# Side-chain replacements in a minibinder against a MaoC-like protein

The target is a MaoC-like domain-containing protein from Bacillaceae, possibly represented here by just one domain.

Target sequence: METKYVSEVYNIPQDKLNQFAEASGGTGKIHIDPEYASQTSFGGTLVHGVLLFALIEKELEFRFPDWHQKGTLKATFVKPVRAGADFVICLEQNQNIEMDVTVICEEKTVVSGKAFIAK

Its site combines an exposed strand edge with a largely nonpolar helical surface bordered by charged residues.

Starting 93-residue minibinder: MTLEARHTPDGVRLFDDDGERFVIDLDKDILRVVPLDEASDVALFGLAFARLAALLPDVDDDAIFATLAEARRRKAAGEDAAEVEIRIGELRQ

Here is the predicted structure of the unmutated complex.
């Protein structure tokens, strides 16, 4: 296992946010209403934190065959991700049973977390 | 906000800042996580999506979303869960 992994670049445009919102029921205006969102301090619509969480889970599922039986992901959402912004997911093993998880958007940490695999 | 998902052989436990939100076996109950019109747990849907995407690496994420959205509509209309399960199985083809 490599000690550091960086995902492909993710980009979630508005139409994909709308698809996720419809499918998941996460239809808050900050995610699906550009006019509303443009009036906020964010200046535009935001990717759902739970979609970011799901994408991190997907990366972990791909890399660890036993993730769905033994994995724990704990993640804190630190900064918003705008629709259409590029981001990457970084996994870095810092101890035998623990990995640092970060999401980097525009050279800033937007999600910070830990991933564990039980023995 | 902090989210924690703890996977065990018996299912996944999801916690937020207010405590434990749910426990569900995604392998057996993935259709139960498809939300209805009432208050649904978006995080639970996200976990189901992540599991399906990992099981179906050759299927586009948009197709998984579309299938789950169709499952939601059929479930809201009162259709049998077995028919929804067949639609998800078709993604594996």
């Amino acid at each position: 296992m490599e000690t550091k992994y960086v995902s492909e670049v993710y980009n979630i445009p508005q139409d994909k946010l709308n698809q996720f919102a419809e499918a998941s029921g996460g239809t808050g205006k900050i995610h699906i209403d550009p006019e509303y969102a443009s009036q906020t301090s964010f200046g535009g619509t935001l990717v759902h934190g739970v979609l970011l969480f799901a994408l991190i889970e997907k990366e972990l599922e791909f890399r660890f065959p036993d993730w769905h039986q033994k994995g724990t992901l704990k993640a804190t959402f630190v900064k918003p991700v705008r629709a259409g912004a590029d981001f990457v997911i970084c996994l870095e093993q810092n101890q035998n049973i623990e990995m640092d998880v970060t999401v980097i958007c525009e050279e800033k940490t937007v999600v910070s977390g830990k991933a564990f695999i039980a023995k | 906000m902090t989210l924690e998902a703890r996977h065990t052989p018996d299912g996944v436990r999801l916690f937020d800042d207010d405590g434990e939100r749910f426990v569900i076996d995604l392998d057996k109950d993935i259709l139960r996580v498809v939300p209805l019109d009432e208050a649904s747990d978006v995080a639970l849907f996200g976990l189901a999506f992540a599991r399906l995407a990992a099981l179906l690496p050759d299927v586009d994420d948009d197709a998984i979303f579309a299938t789950l959205a169709e499952a939601r509509r059929r479930k809201a209309a009162g259709e049998d869960a077995a028919e929804v399960e067949i639609r998800i199985g078709e993604l594996r083809q």

The binder's first strand pairs with the target backbone from Gly71 to Phe77. Its first helix lies across target Phe20, Val50 and Phe53, reaching Glu61 and His68, while its second helix meets the target from Lys16 to Ala23.

All structures and binding effects here are computational predictions, not experimental measurements. Each variant is made from the best design so far, the incumbent, and compared with it. Replacements carry forward only when a variant becomes the incumbent.

## 1. Arg73 to Gln

How does Arg73 to Gln, in the binder's second helix, alter the interaction?

Prediction: The interaction is essentially unaltered. Arginine forms a salt bridge with target Glu22, whereas neutral glutamine finds no lasting partner. Binder Arg72 also loses its hydrogen bond to the Glu22 backbone, so both polar links seem dispensable.

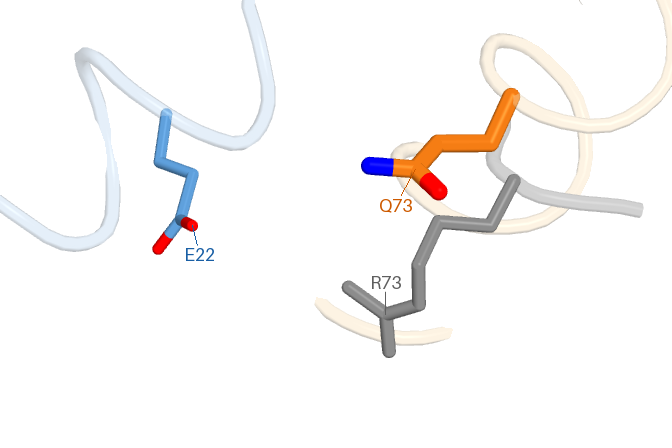
Arg73 to Gln near target Glu22, with the old side chain gray, the new one orange and target residues blue. Only one of the repeated predictions is pictured each time, with dashes for its possible hydrogen bonds; the text follows the consensus of the predictions, so the two can differ.

## 2. Asp29 to Gly, Val42 to Gln, Ala43 to Glu

How would you rate Asp29 to Gly in a binder loop, with Val42 to Gln and Ala43 to Glu in the first helix?

Prediction: Harmful, most likely. Gln42 gains a backbone hydrogen bond with target Ser24 but loses valine's contact with Phe20. Glu43 only grazes target Val50, where alanine rests, and position 29 stays off the interface. A charge beside nonpolar Val50 may be costly, but the three effects cannot be separated.

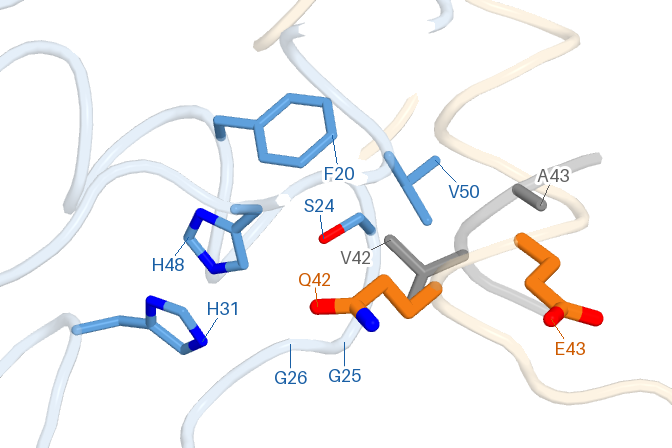
Val42 to Gln and Ala43 to Glu near target Phe20, Ser24 and Val50.

## 3. Asp80 to Gly

True or false: Asp80 to Gly, in a binder loop, changes binding very little?

Prediction: True. Neither residue holds a contact with the target, and the small shifts elsewhere bring no net advantage.

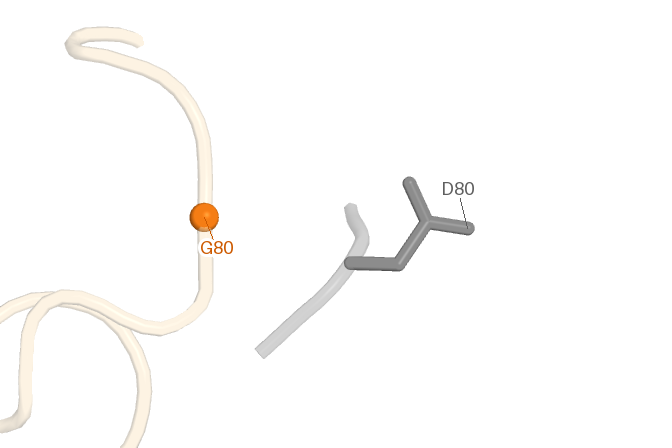
Asp80 to Gly, with the old binder overlaid on the new pose and no target residue close enough to draw.

## 4. Ser40 to Asp, Ala43 to Leu, Leu47 to Ile

Is it harmful or helpful to combine Ser40 to Asp in a binder loop with Ala43 to Leu and Leu47 to Ile in the first helix?

Prediction: Neither, apparently. Asp40 has no regular target partner, and Leu43, though larger than alanine, merely brushes target Val50. Ile47 keeps target Phe53 but loses Glu57. New packing of binder Phe49 against target Phe20 and Leu51 may offset the losses.

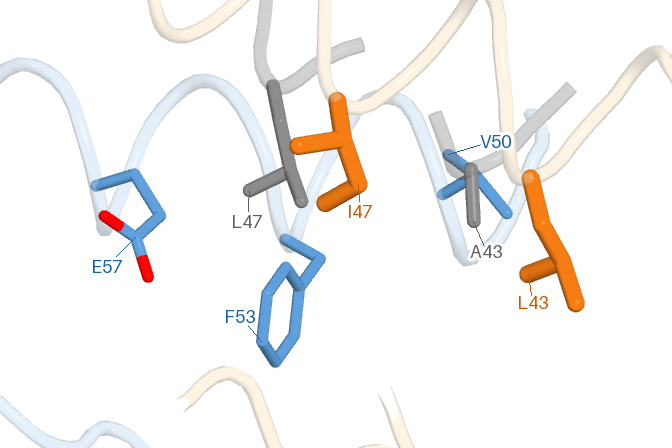
Leu47 to Ile and Ala43 to Leu near target Val50, Phe53 and Glu57.

## 5. Glu4 to Gln

What is Glu4 to Gln, in the binder's first strand, likely to do to binding?

Prediction: Likely nothing. The similarly shaped side chains both lie against target Thr72 and Lys74, suggesting that a negative charge adds little despite the neighboring lysine.

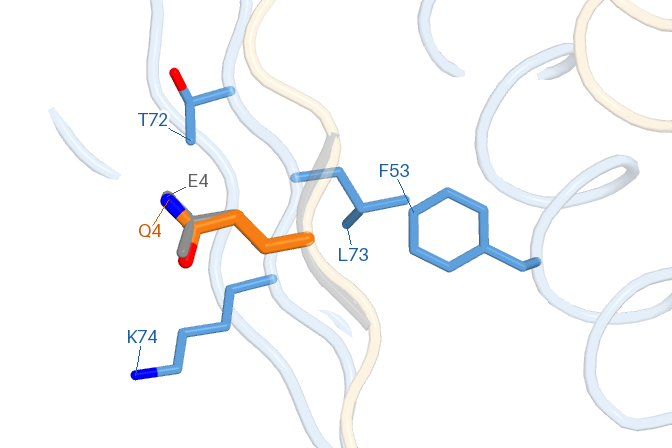
Glu4 to Gln beside target Thr72 and Lys74.

## 6. Met1 to Gly, Leu14 to Ala, Val42 to Glu

How do the binder replacements Met1 to Gly, Leu14 to Ala and Val42 to Glu together alter the interaction?

Prediction: The interaction is enhanced, and this variant becomes the incumbent. In the first helix, Glu42 gives up target Phe20 but reaches His48 and forms a backbone hydrogen bond with Ser24. Gly1 loses methionine's packing against target Phe77 while keeping the backbone bond, which needs no side chain. Position 14, in the second strand, remains off the interface.

Elsewhere, binder Arg6, Pro9 and Phe49 pick up target Thr72, Gln69 and Ala54, respectively. No single replacement can take the credit, and the Ser24 bond also appears in the unfavorable variant 2.

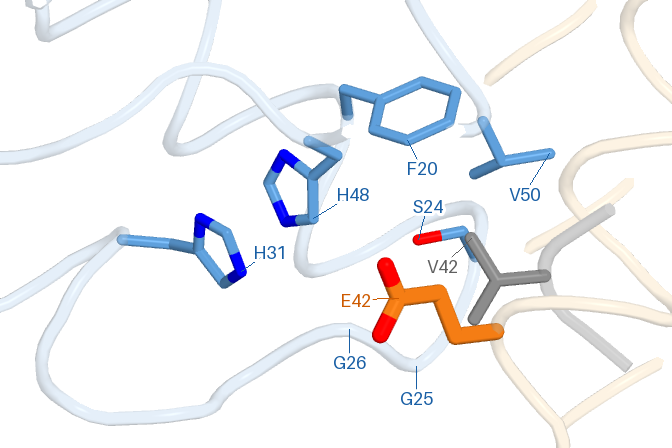
Val42 to Glu among target Ser24, Gly26, His48 and Val50.

## 7. Phe65 to Leu

How would you rate Phe65 to Leu in the binder's second helix?

Prediction: Neutral, most likely. Leucine no longer reaches target Lys16 but still covers Gln19, Phe20 and Ala23. A smaller nonpolar side chain seems sufficient for this patch.

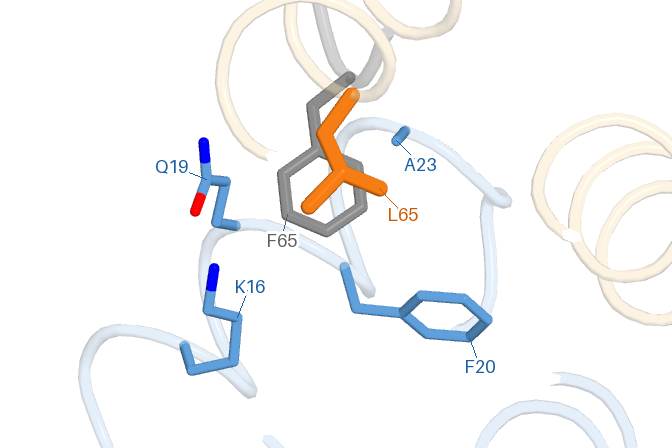
Phe65 to Leu beside target Lys16, Gln19, Phe20 and Ala23.

## 8. Arg72 to Ser

True or false: Arg72 to Ser, in the binder's second helix, makes little difference to binding?

Prediction: True. Arginine hydrogen-bonds to the backbone of target Glu22 and lies along Ser24 and Gly25. Serine bonds to the Gly25 backbone instead, so one polar link may stand in for another.

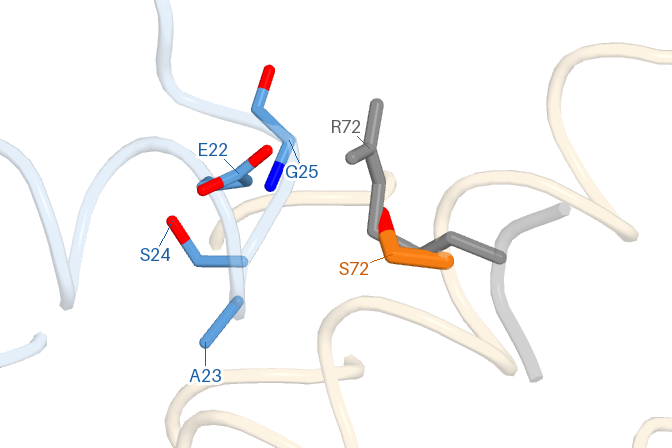
Arg72 to Ser near target Glu22, Ser24 and Gly25.

## 9. Leu3 to Glu, Gly46 to Ile, Phe65 to Ile

Are the binder replacements Leu3 to Glu, Gly46 to Ile and Phe65 to Ile together harmful or helpful?

Prediction: Very harmful, apparently. The variant cannot be reliably placed on the target, so only the old contacts offer clues. Leu3, in the first strand, rests on target Phe53 and Phe77, an unwelcoming setting for a charge. Gly46, in the first helix, skims target Phe20 and Val50, where isoleucine might not fit. Ile65 could also disturb the second helix's packing, leaving the cause unresolved.

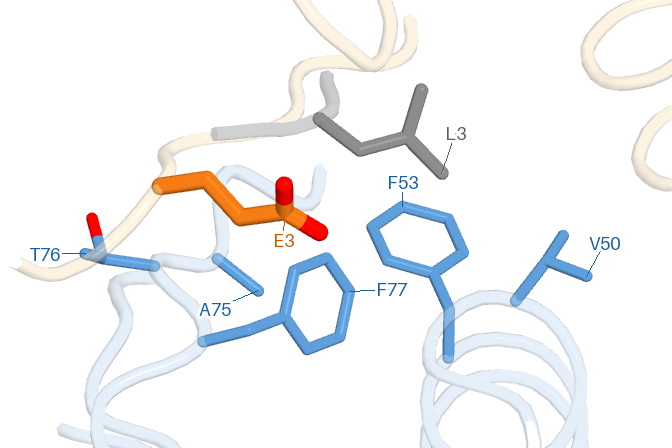
Leu3 to Glu, overlaid on the earlier design's pose, near target Phe53 and Phe77.

## 10. Ala54 to Ile

What is Ala54 to Ile, in the binder's first helix, likely to do to binding?

Prediction: Likely enhance it, making this the new incumbent. Alanine touches only target Glu61, while isoleucine also reaches Glu57, Lys58 and His68. Charged side chains have hydrocarbon stems, and the larger nonpolar group probably fills space between these and the histidine ring.

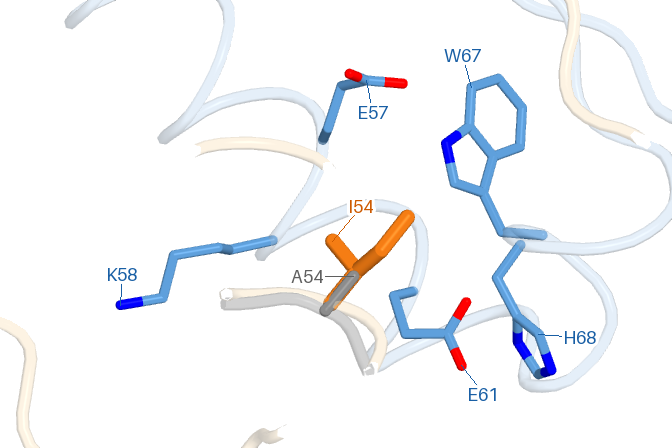
Ala54 to Ile among target Glu57, Lys58, Glu61 and His68.

## 11. Leu68 to Glu

How does Leu68 to Glu, in the binder's second helix, alter the interaction?

Prediction: The interaction is greatly diminished. Leucine sits against target Ala23, a contact glutamate does not maintain. In the binder's first helix, Glu42 and Phe45 lose their links to target Ser24, and Phe49 leaves target Phe20. Nonpolar Leu68 may therefore help seat both helices.

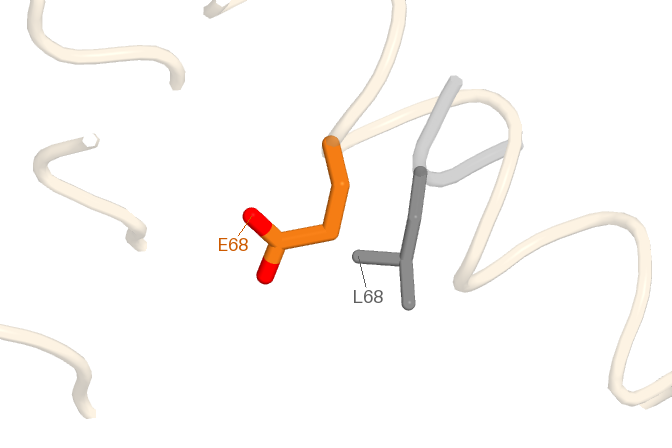
Leu68 to Glu, with the old binder overlaid on the new pose and no target residue within drawing range.

## 12. Gly46 to Phe, Ala53 to Ser, Ile54 to Lys

How would you rate Gly46 to Phe, Ala53 to Ser and Ile54 to Lys together in the binder's first helix?

Prediction: Severely harmful, most likely. Where glycine hardly meets the target, Phe46 presses against Phe20, Ser24, His48, Val50 and Leu51, but binder Phe49 and Leu47 lose packing. Ser53 adds a hydrogen bond to target Lys58. Lys54 keeps target Glu61 and gains Phe62, losing Glu57, Lys58 and His68. The new ring may displace its neighbors, though removing isoleucine could matter too.

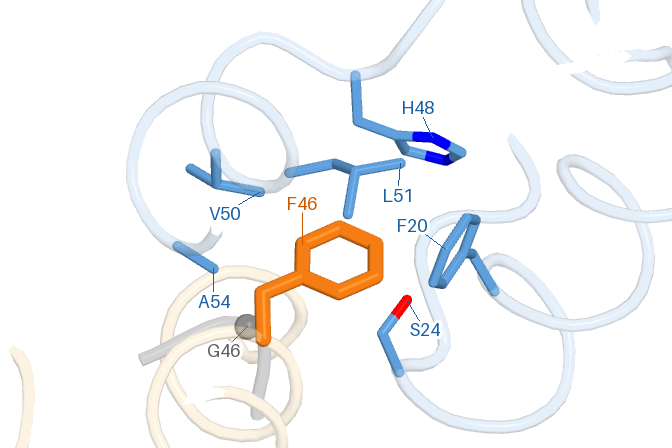
Gly46 to Phe among target Phe20, Ser24, His48, Val50 and Leu51.

## 13. Leu55 to Val

True or false: Leu55 to Val, in the binder's first helix, leaves binding much as it is?

Prediction: True. Both nonpolar side chains touch target His68, so leucine's extra length seems unnecessary.

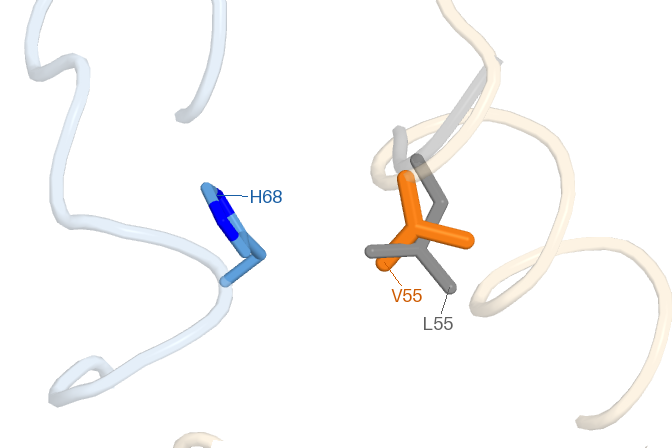
Leu55 to Val beside target His68.

## 14. Leu3 to Val

Is Leu3 to Val, in the binder's first strand, harmful or helpful?

Prediction: Neither, apparently. Valine preserves the packing against target Phe53 and Phe77 and the backbone bond with Ala75. Being nonpolar and well suited to strands, it plausibly does the same job.

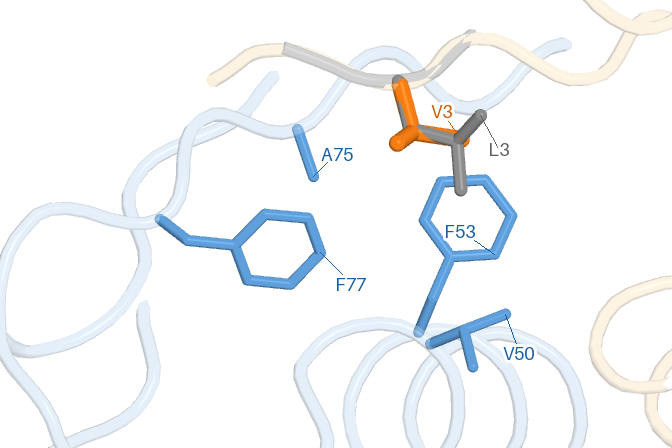
Leu3 to Val near target Phe53, Ala75 and Phe77.

## 15. Leu47 to Phe

What is Leu47 to Phe, in the binder's first helix, likely to do to binding?

Prediction: Likely strengthen it, and the variant takes over as incumbent. Both side chains contact target Val50 and Phe53, and binder Leu3 now reaches Val50 too. The broad ring may fill this nonpolar patch more snugly, although the contacts alone do not establish that.

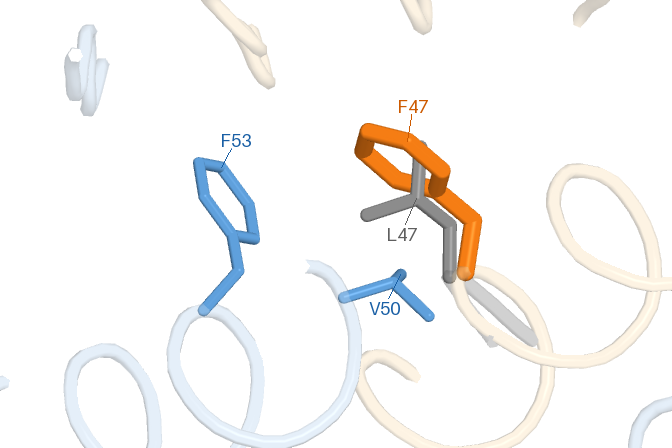
Leu47 to Phe beside target Val50 and Phe53.

## 16. Glu4 to Arg, Ala5 to Gly, Pro9 to Ile

How do Glu4 to Arg and Ala5 to Gly in the binder's first strand, with Pro9 to Ile in the following loop, alter the interaction?

Prediction: The interaction is sharply diminished. Arg4 has only glancing contact with target Thr72 and Lys74. Gly5 keeps its backbone bond with target Leu73 but loses Phe53, and Ile9 lets go of target Gln69. Repulsion from Lys74, lost packing and a more flexible backbone are all plausible, but none is isolated.

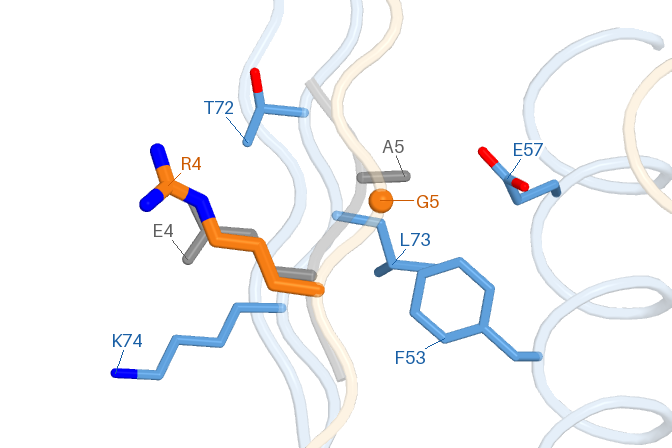
Ala5 to Gly and Glu4 to Arg near target Phe53, Thr72, Leu73 and Lys74.

## What this target wants from a binder

The best design is variant 15, predicted to bind far better than the start. It carries Met1 to Gly, Leu14 to Ala, Val42 to Glu, Leu47 to Phe and Ala54 to Ile.

Final sequence: GTLEARHTPDGVRAFDDDGERFVIDLDKDILRVVPLDEASDEALFGFAFARLAILLPDVDDDAIFATLAEARRRKAAGEDAAEVEIRIGELRQ

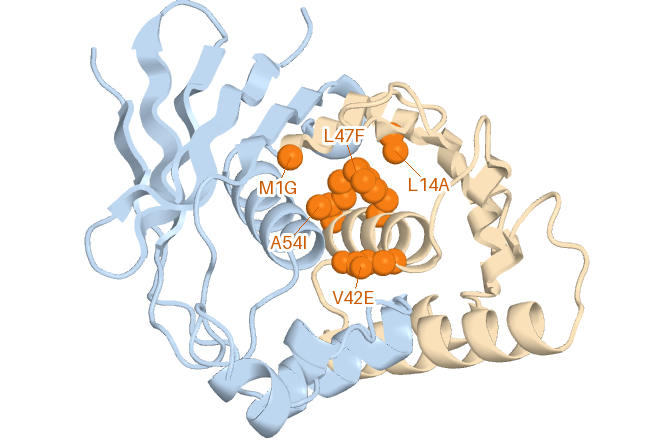
The final complex, with the target pale blue, the binder pale orange and side chains that differ from the start as orange spheres.

The predictions favor a binder strand paired with the target backbone through positions 1, 3, 5 and 7, with leucine or valine at 3 facing target Phe53 and Phe77. In the binder's helices, they favor nonpolar packing: Phe47 against target Val50 and Phe53, Ile54 among target Glu57, Lys58, Glu61 and His68, and Leu68 against target Ala23. Binder Glu42 is favored only as part of a combination.

The modelled binder tolerates smaller nonpolar residues at 55 and 65, and loss of charge at 4, 72 or 73. The predictions argue most directly against glutamate at binder position 68. From combined replacements only, they also caution against charge at 3, 43 or 54, bulk at 46, and giving up the packing of Glu4, Ala5 and Pro9 together.